# Side-chain swaps in a minibinder against a fungal yippee-like protein

The target is Protein yippee-like, from Fungi.

Target sequence: MGRPFLVFLDDSSTPFYACRACHTHLAKSDAVFSKAFQGRLGPAYLFDRVCNVEVGPSEERDLSTGLHVVADISCARCHAIVGWKYLFATEASQKYKEHRFILEKRSVTKERNVLDDSS

Starting binder sequence: SEEEEYYTNLGGQILFDGIMMFKTGFPVSEVREFLRRIRSNPKLRRAYEQGKKNYPELLRELEELLKENQ

Backbone model:
Amino acid sequence: MGRPFLVFLDDSSTPFYACRACHTHLAKSDAVFSKAFQGRLGPAYLFDRVCNVEVGPSEERDLSTGLHVVADISCARCHAIVGWKYLFATEASQKYKEHRFILEKRSVTKERNVLDDSS
Amino acid sequence: SEEEEYYTNLGGQILFDGIMMFKTGFPVSEVREFLRRIRSNPKLRRAYEQGKKNYPELLRELEELLKENQ
């Protein structure tokens, strides 16, 4: 088992989201596709791209908007579950979600690049 | 409350779903059918009404798309 190769997102002034448990970087704020989502544990954001996650086994979920196939995503460093990836959506109205990612707001923290305010 | 937040978020998602159907090339008839199905389900209808109150920008965009594609 090799060591994880982690991507770092703090090389610009753009804020990013990190794992709440271990602060591994998960997504830049400009990768947010929609903030109007409901997750399993509360509010969630839909992202075009995430990094430093492991994709778990696929499973069917019967959501309020129809049947989906999803896979939980977990932090690559600490393995905390942070959301899921949409793999397949049955309903035409939901197809745009395929291959996009949910991050649960309660599983992440928004972090700002410290270079903005340091003296 | 958690219940109000749930319906608000689900409502915003429904509005966004409708907008994305237009943006990915669905005809207006399919978007109207989607909205009809939403309104025929009491839980989804409640969410839709909550979303219209809390996401006026999404509602405006959806309504403009519906009008433009009549």
């Amino acid at each position: 088992m090799g060591r994880p190769f982690l991507v770092f997102l703090d090389d610009s002034s753009t804020p990013f989201y990190a794992c709440r448990a271990c602060h591994t970087h998960l997504a830049k704020s400009d990768a947010v596709f929609s903030k109007a989502f409901q997750g399993r544990l509360g509010p969630a954001y839909l992202f075009d791209r995430v990094c430093n996650v492991e994709v778990g086994p696929s499973e069917e979920r019967d959501l309020s908007t129809g049947l989906h196939v999803v896979a939980d995503i977990s932090c690559a460093r600490c393995h905390a579950i942070v959301g899921w990836k949409y793999l397949f959506a049955t309903e035409a109205s939901q197809k745009y979600k395929e291959h996009r990612f949910i991050l649960e707001k309660r599983s992440v923290t928004k972090e700002r690049n410290v270079l903005d305010d340091s003296s | 409350s958690e219940e109000e937040e749930y319906y608000t978020n689900l409502g915003g998602q429904i509005l966004f779903d409708g907008i994305m159907m237009f943006k990915t090339g669905f005809p207006v008839s399919e978007v109207r059918e989607f909205l009809r199905r939403i309104r025929s389900n009491p839980k989804l209808r409640r969410a839709y009404e909550q979303g219209k109150k809390n996401y006026p920008e999404l509602l405006r965009e959806l309504e403009e798309l519906l009008k433009e594609n009549q």

Every structure and effect on binding described here comes from computation, not measurement.

## 1. Glu2, Glu5 and Asn9

The starting design is the first template. This variant puts lysine in place of Glu2, glutamine in place of Glu5 and glutamate in place of Asn9, all in its first helix. On the target, Glu2 grazes Arg106, Glu5 rests on Pro43, and Asn9 fits against Phe37, Gln38 and Pro43, hydrogen-bonding to Gln38.

The swaps are predicted to weaken binding greatly. No reliable pose emerges, and the three cannot be judged separately.

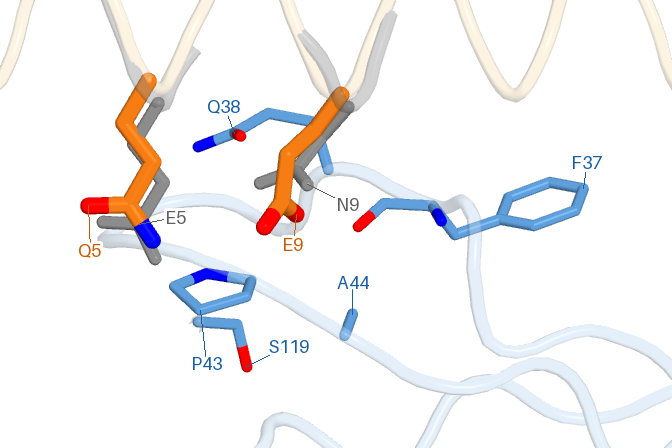
Swaps at positions 5 and 9 near target Phe37, Gln38 and Pro43, with old side chains gray, new ones orange and target residues blue. In every panel, a dashed line is a polar contact in that particular model; only those that persist from model to model count as bonds in the text.

## 2. Gln13 and Phe16

Isoleucine goes in place of Gln13, which lies against target Phe37 and shares a backbone hydrogen bond with Ala36. Glutamate goes in place of Phe16, which contacts target Phe33, Ser34 and Tyr96.

This is a far poorer predicted binder, its placement uncertain. Putting a charge against an aromatic patch may contribute.

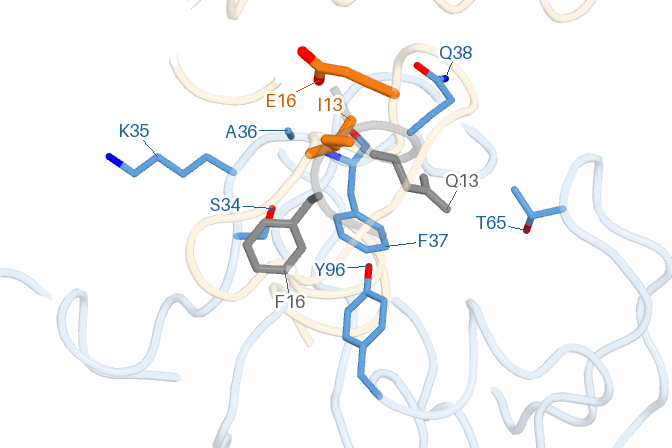
Glu16 and Ile13, laid onto the template's pose near target Phe37 and Tyr96.

## 3. Asn9

The only swap is phenylalanine in place of Asn9, the hydrogen-bond partner of target Gln38.

It is predicted to be highly damaging and leaves the docking unresolved. The site probably needs asparagine's compact amide, which a ring cannot imitate.

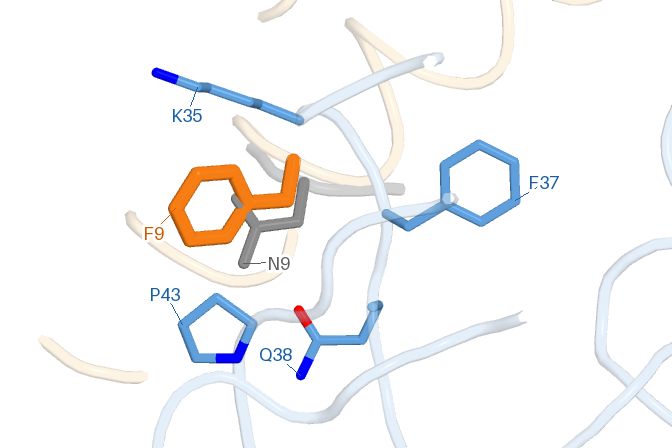
Phe9 near target Phe37, Gln38 and Pro43.

## 4. Glu5 and Leu44

The variant has arginine in place of Glu5, beside target Pro43, and valine in place of Leu44, a third-helix residue that brushes target Ser64.

Predicted binding is sharply diminished. No dependable complex results, and the modest original contacts do not explain the loss.

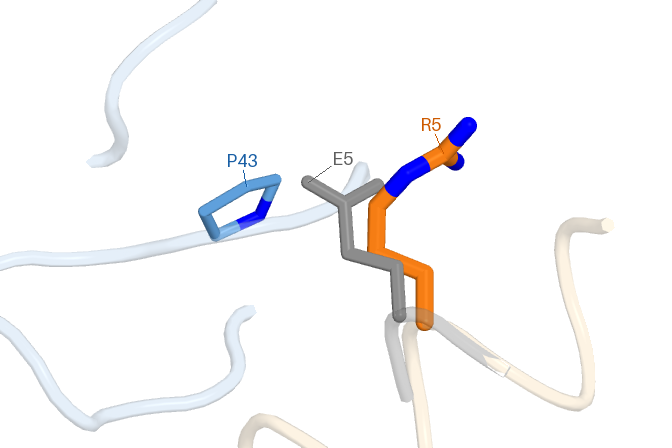
Arg5 near target Pro43.

## 5. Asn9 and Gln13

Glutamine in place of Asn9 and asparagine in place of Gln13 exchange two amides facing the target's Ala36–Gln38 loop.

The exchange is predicted to weaken binding severely, with no settled pose. Since the functional groups are preserved, their reach may matter.

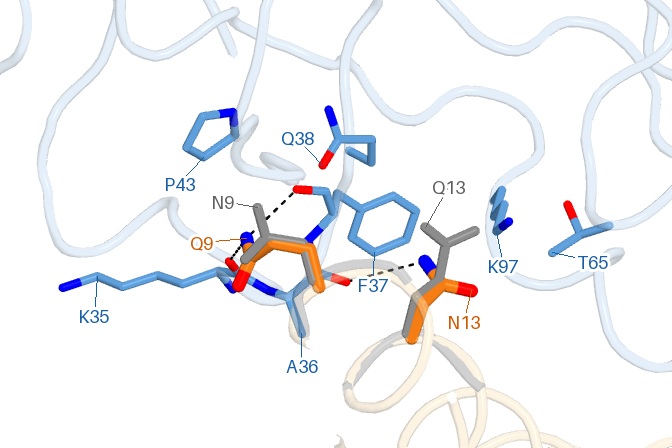
Gln9 and Asn13 near target Ala36, Phe37 and Gln38.

## 6. Gly12, Phe16 and Met20

Leucine goes in place of Gly12, Phe16 and Met20. Gly12 skims target Ala36, while the other two share target Phe33 and Tyr96.

The result is a much poorer predicted binder that cannot be placed with confidence. Crowding at position 12 or a looser fit against the target's rings could be responsible.

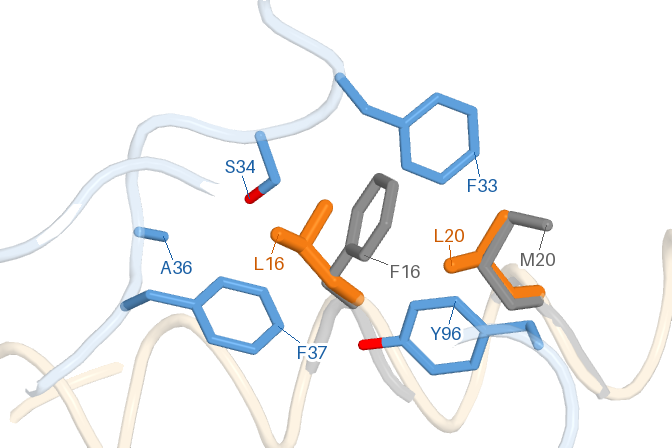
Leu16 and Leu20, laid onto the template's pose near target Phe33 and Tyr96.

## 7. Glu5 and Lys43

Asparagine in place of Glu5, the neighbor of target Pro43, accompanies histidine in place of Lys43, which hydrogen-bonds to target Ser64 from the third helix.

The pair is predicted to diminish binding, and the pose is doubtful. Both shorter side chains may struggle to reach their partners.

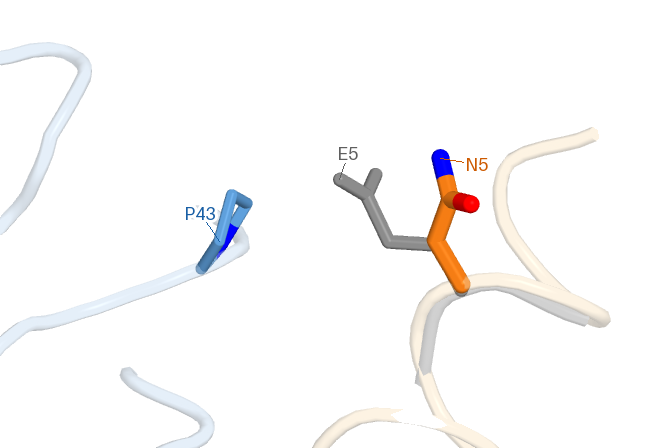
Asn5 near target Pro43.

## 8. Gly12

This variant carries tryptophan in place of Gly12, which makes glancing contact with target Ala36.

The swap is predicted to be very damaging. No trustworthy pose remains, plausibly because the helix passes too near the target to admit a bulky side chain.

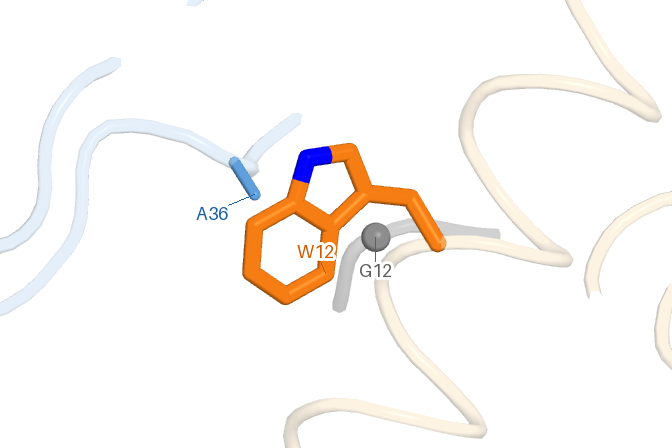
Trp12 near target Ala36.

## 9. Glu5 and Asp17

Lysine goes in place of Glu5, by target Pro43, and glutamine in place of Asp17, which hydrogen-bonds to target Gln94 and Tyr96.

This is a poorer predicted binder with an uncertain orientation. Two acids are lost, and a longer, neutral residue 17 may reproduce aspartate's bonds badly.

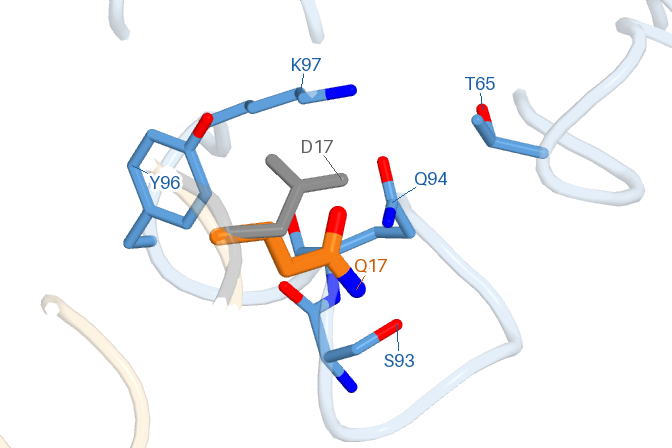
Gln17, laid onto the template's pose near target Gln94, Tyr96 and Lys97.

## 10. Gln13 and Met20

The swaps are serine in place of Gln13, which leans on target Phe37, and tyrosine in place of Met20, which meets target Phe33 and Tyr96.

They are predicted to diminish binding steeply, leaving no credible arrangement. Serine may be too short, or tyrosine too rigid.

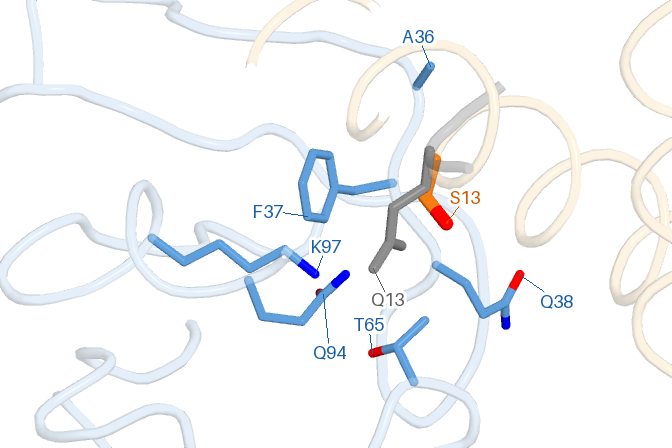
Ser13 near target Ala36, Phe37 and Gln38.

## 11. Phe34

Isoleucine stands in place of Phe34, a second-helix residue covering target Ser93.

The variant is a far poorer predicted binder, without a clear docking position. One contact hardly explains this, so the ring may also support the binder's fold.

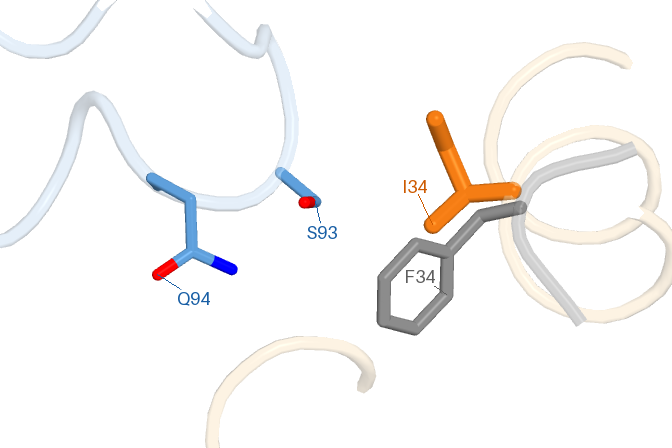
Ile34 near target Ser93 and Gln94.

## 12. Asn9

Aspartate in place of Asn9 changes the charge, but hardly the shape, of the side chain bonded to target Gln38.

It is predicted to weaken binding greatly, and the pose becomes unreliable. Size alone appears insufficient: aspartate cannot donate the hydrogen bonds an amide can.

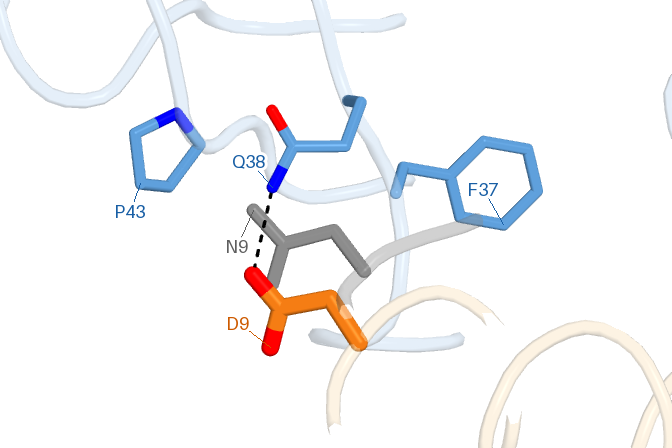
Asp9 near target Phe37, Gln38 and Pro43.

## 13. Tyr6 and Gln13

Tryptophan goes in place of Tyr6, which lies on target Gln38 and hydrogen-bonds to Ser64. Glutamate goes in place of Gln13, the neighbor of target Ala36 and Phe37.

The pair is predicted to boost binding greatly, and the variant becomes the template. Trp6 rests against Gln38 and Ser64, without the hydrogen bond. Glu13 keeps the old contacts, adding a hydrogen bond to the Gln38 backbone and a salt bridge to target Lys97. Binder Asp17 now pairs with Lys97 too. This charge network is a likely benefit, although neither swap is tested alone.

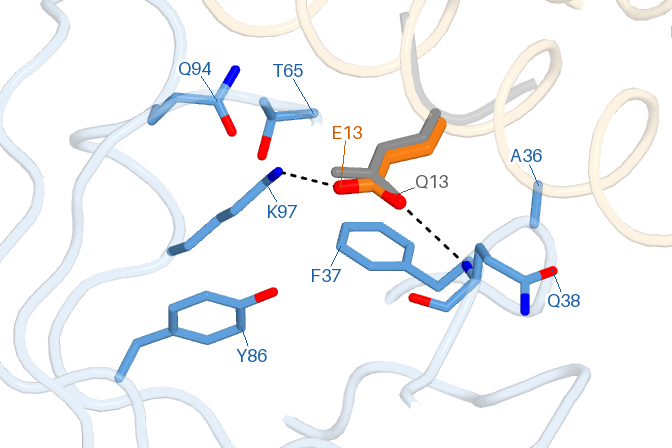
Glu13 near target Ala36, Phe37, Gln38 and Lys97.

## 14. Glu13 and Phe16

Valine in place of Glu13, the partner of target Lys97 and Gln38, comes with leucine in place of Phe16, which adjoins target Phe33 and Tyr96.

The combination is predicted to be severely damaging and yields no convincing complex. Valine cannot form the salt bridge, and leucine may cover the aromatic patch less well.

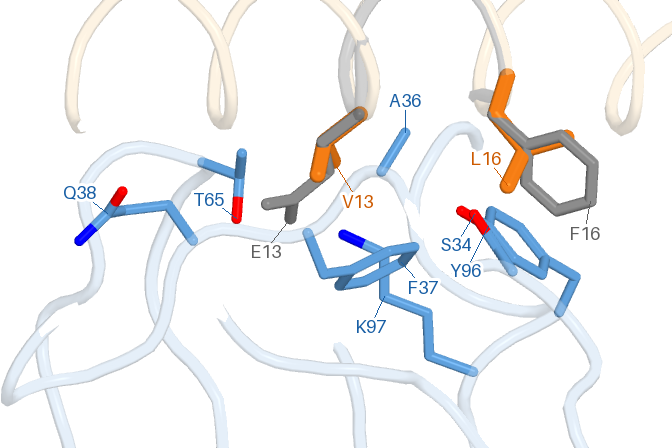
Val13 and Leu16, laid onto the template's pose near target Phe37, Tyr96 and Lys97.

## 15. Met20, Phe34 and Leu44

This variant has tryptophan in place of Met20, tyrosine in place of Phe34 and tyrosine in place of Leu44. On the target, Met20 touches Phe33 and Tyr96, Phe34 touches Ser93, and Leu44 just reaches Ser64.

Predicted binding weakens drastically, and the placement is unsure. All three side chains grow, so crowding is plausible.

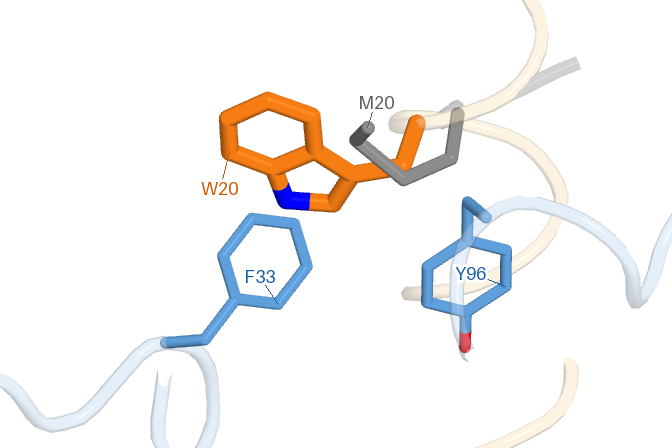
Trp20 near target Phe33 and Tyr96.

## 16. Glu63

Isoleucine goes in place of Glu63, a fourth-helix residue with no lasting target contact.

The swap is predicted to be advantageous and joins the template. Ile63 also stays clear of the target, while binder Trp6 loses touch with target Ser64. The contacts do not explain the gain, which may arise within the binder.

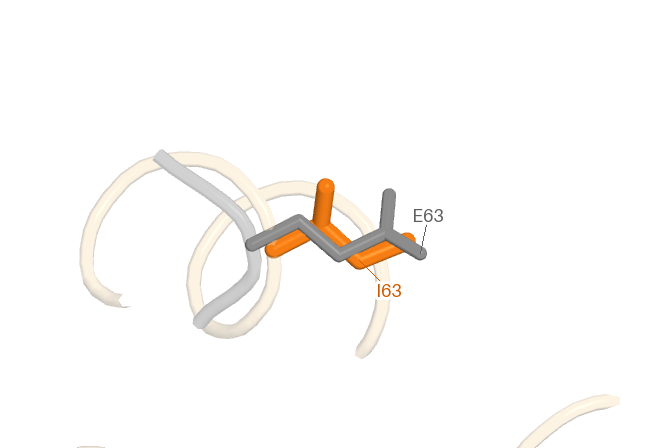
Ile63, with no target residue near enough to draw.

## 17. Thr8, Gly18 and Pro27

The first helix receives serine in place of Thr8 and alanine in place of Gly18, and the following loop receives serine in place of Pro27. None of the originals consistently touches the target.

This is a better predicted binder, so all three swaps carry forward. The new residues make no persistent target contacts either. Alanine may steady the helix, but its share of the gain is unknown.

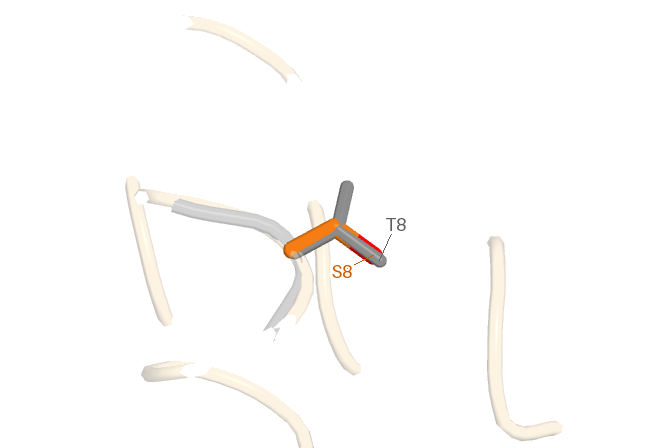
Ser8, with no target residue near enough to draw.

## 18. Asn9, Phe16 and Asp17

Threonine goes in place of Asn9, leucine in place of Phe16 and serine in place of Asp17. On the target, Asn9 bonds to Gln38, Phe16 meets Phe33, Ser34 and Tyr96, and Asp17 engages Gln94, Tyr96 and Lys97.

The swaps are predicted to diminish binding greatly. No firm pose survives, probably because several anchors change together.

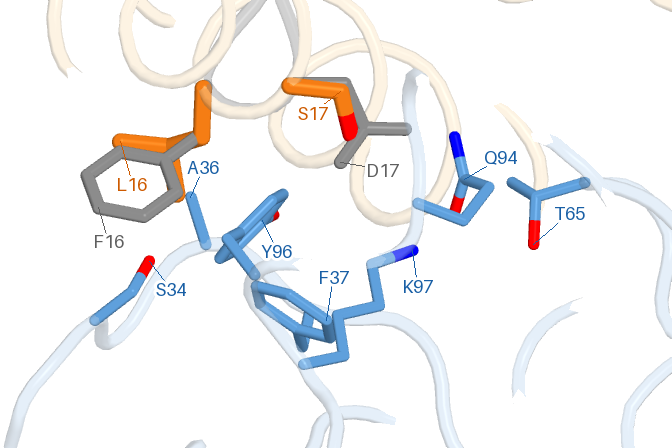
Leu16 and Ser17, laid onto the template's pose near target Gln94, Tyr96 and Lys97.

## 19. Met20

Isoleucine stands in place of Met20, which nestles against target Phe33 and Tyr96.

The variant is a much poorer predicted binder, although Ile20 touches both rings. The contacts leave this unexplained; flexible, unbranched methionine may simply fit better.

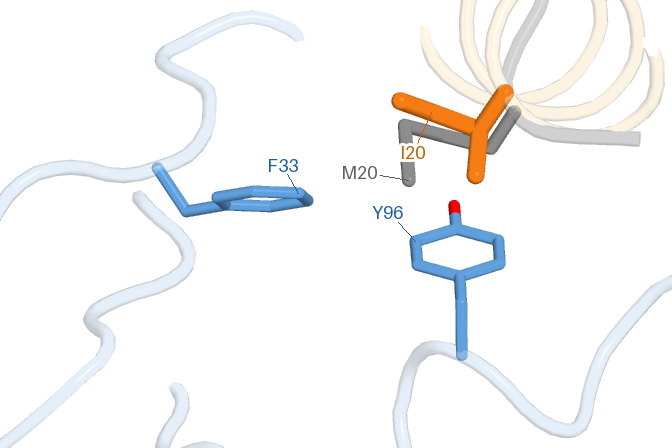
Ile20 near target Phe33 and Tyr96.

## What the target wants

Variant 17 is the best design and a far better predicted binder than the start, with a confidently modelled interface. It carries Trp6, Ser8, Glu13, Ala18, Ser27 and Ile63.

Final binder sequence: SEEEEWYSNLGGEILFDAIMMFKTGFSVSEVREFLRRIRSNPKLRRAYEQGKKNYPELLRELIELLKENQ

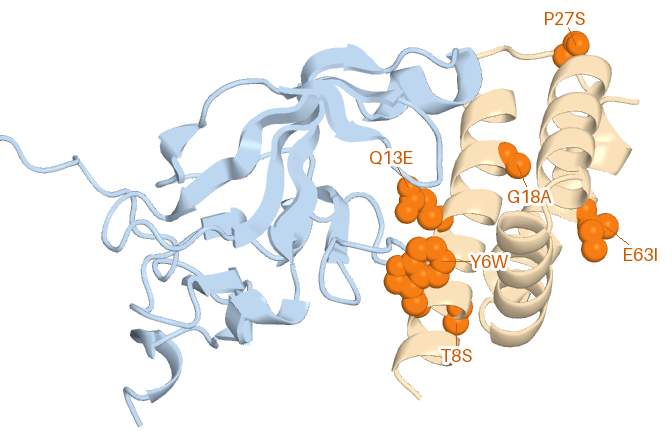
The final complex, with the target pale blue, the binder pale orange and side chains that differ from the start as orange spheres.

The predictions favor an interface carried mainly by the binder's first helix. They favor tryptophan at 6 and asparagine at 9 against target Gln38, acids at 13 and 17 around target Lys97, and phenylalanine at 16 with methionine at 20 against target Phe33 and Tyr96. Phe34 from the second helix covers target Ser93.

Single swaps argue against a ring or an acid at 9, bulk at 12, and isoleucine at 20 or 34. The preferences at 6, 13, 16 and 17 are less certain because they rest on combined swaps. The predictions favor preserving this close fit, even against conservative changes, and seeking further gains at positions away from the target.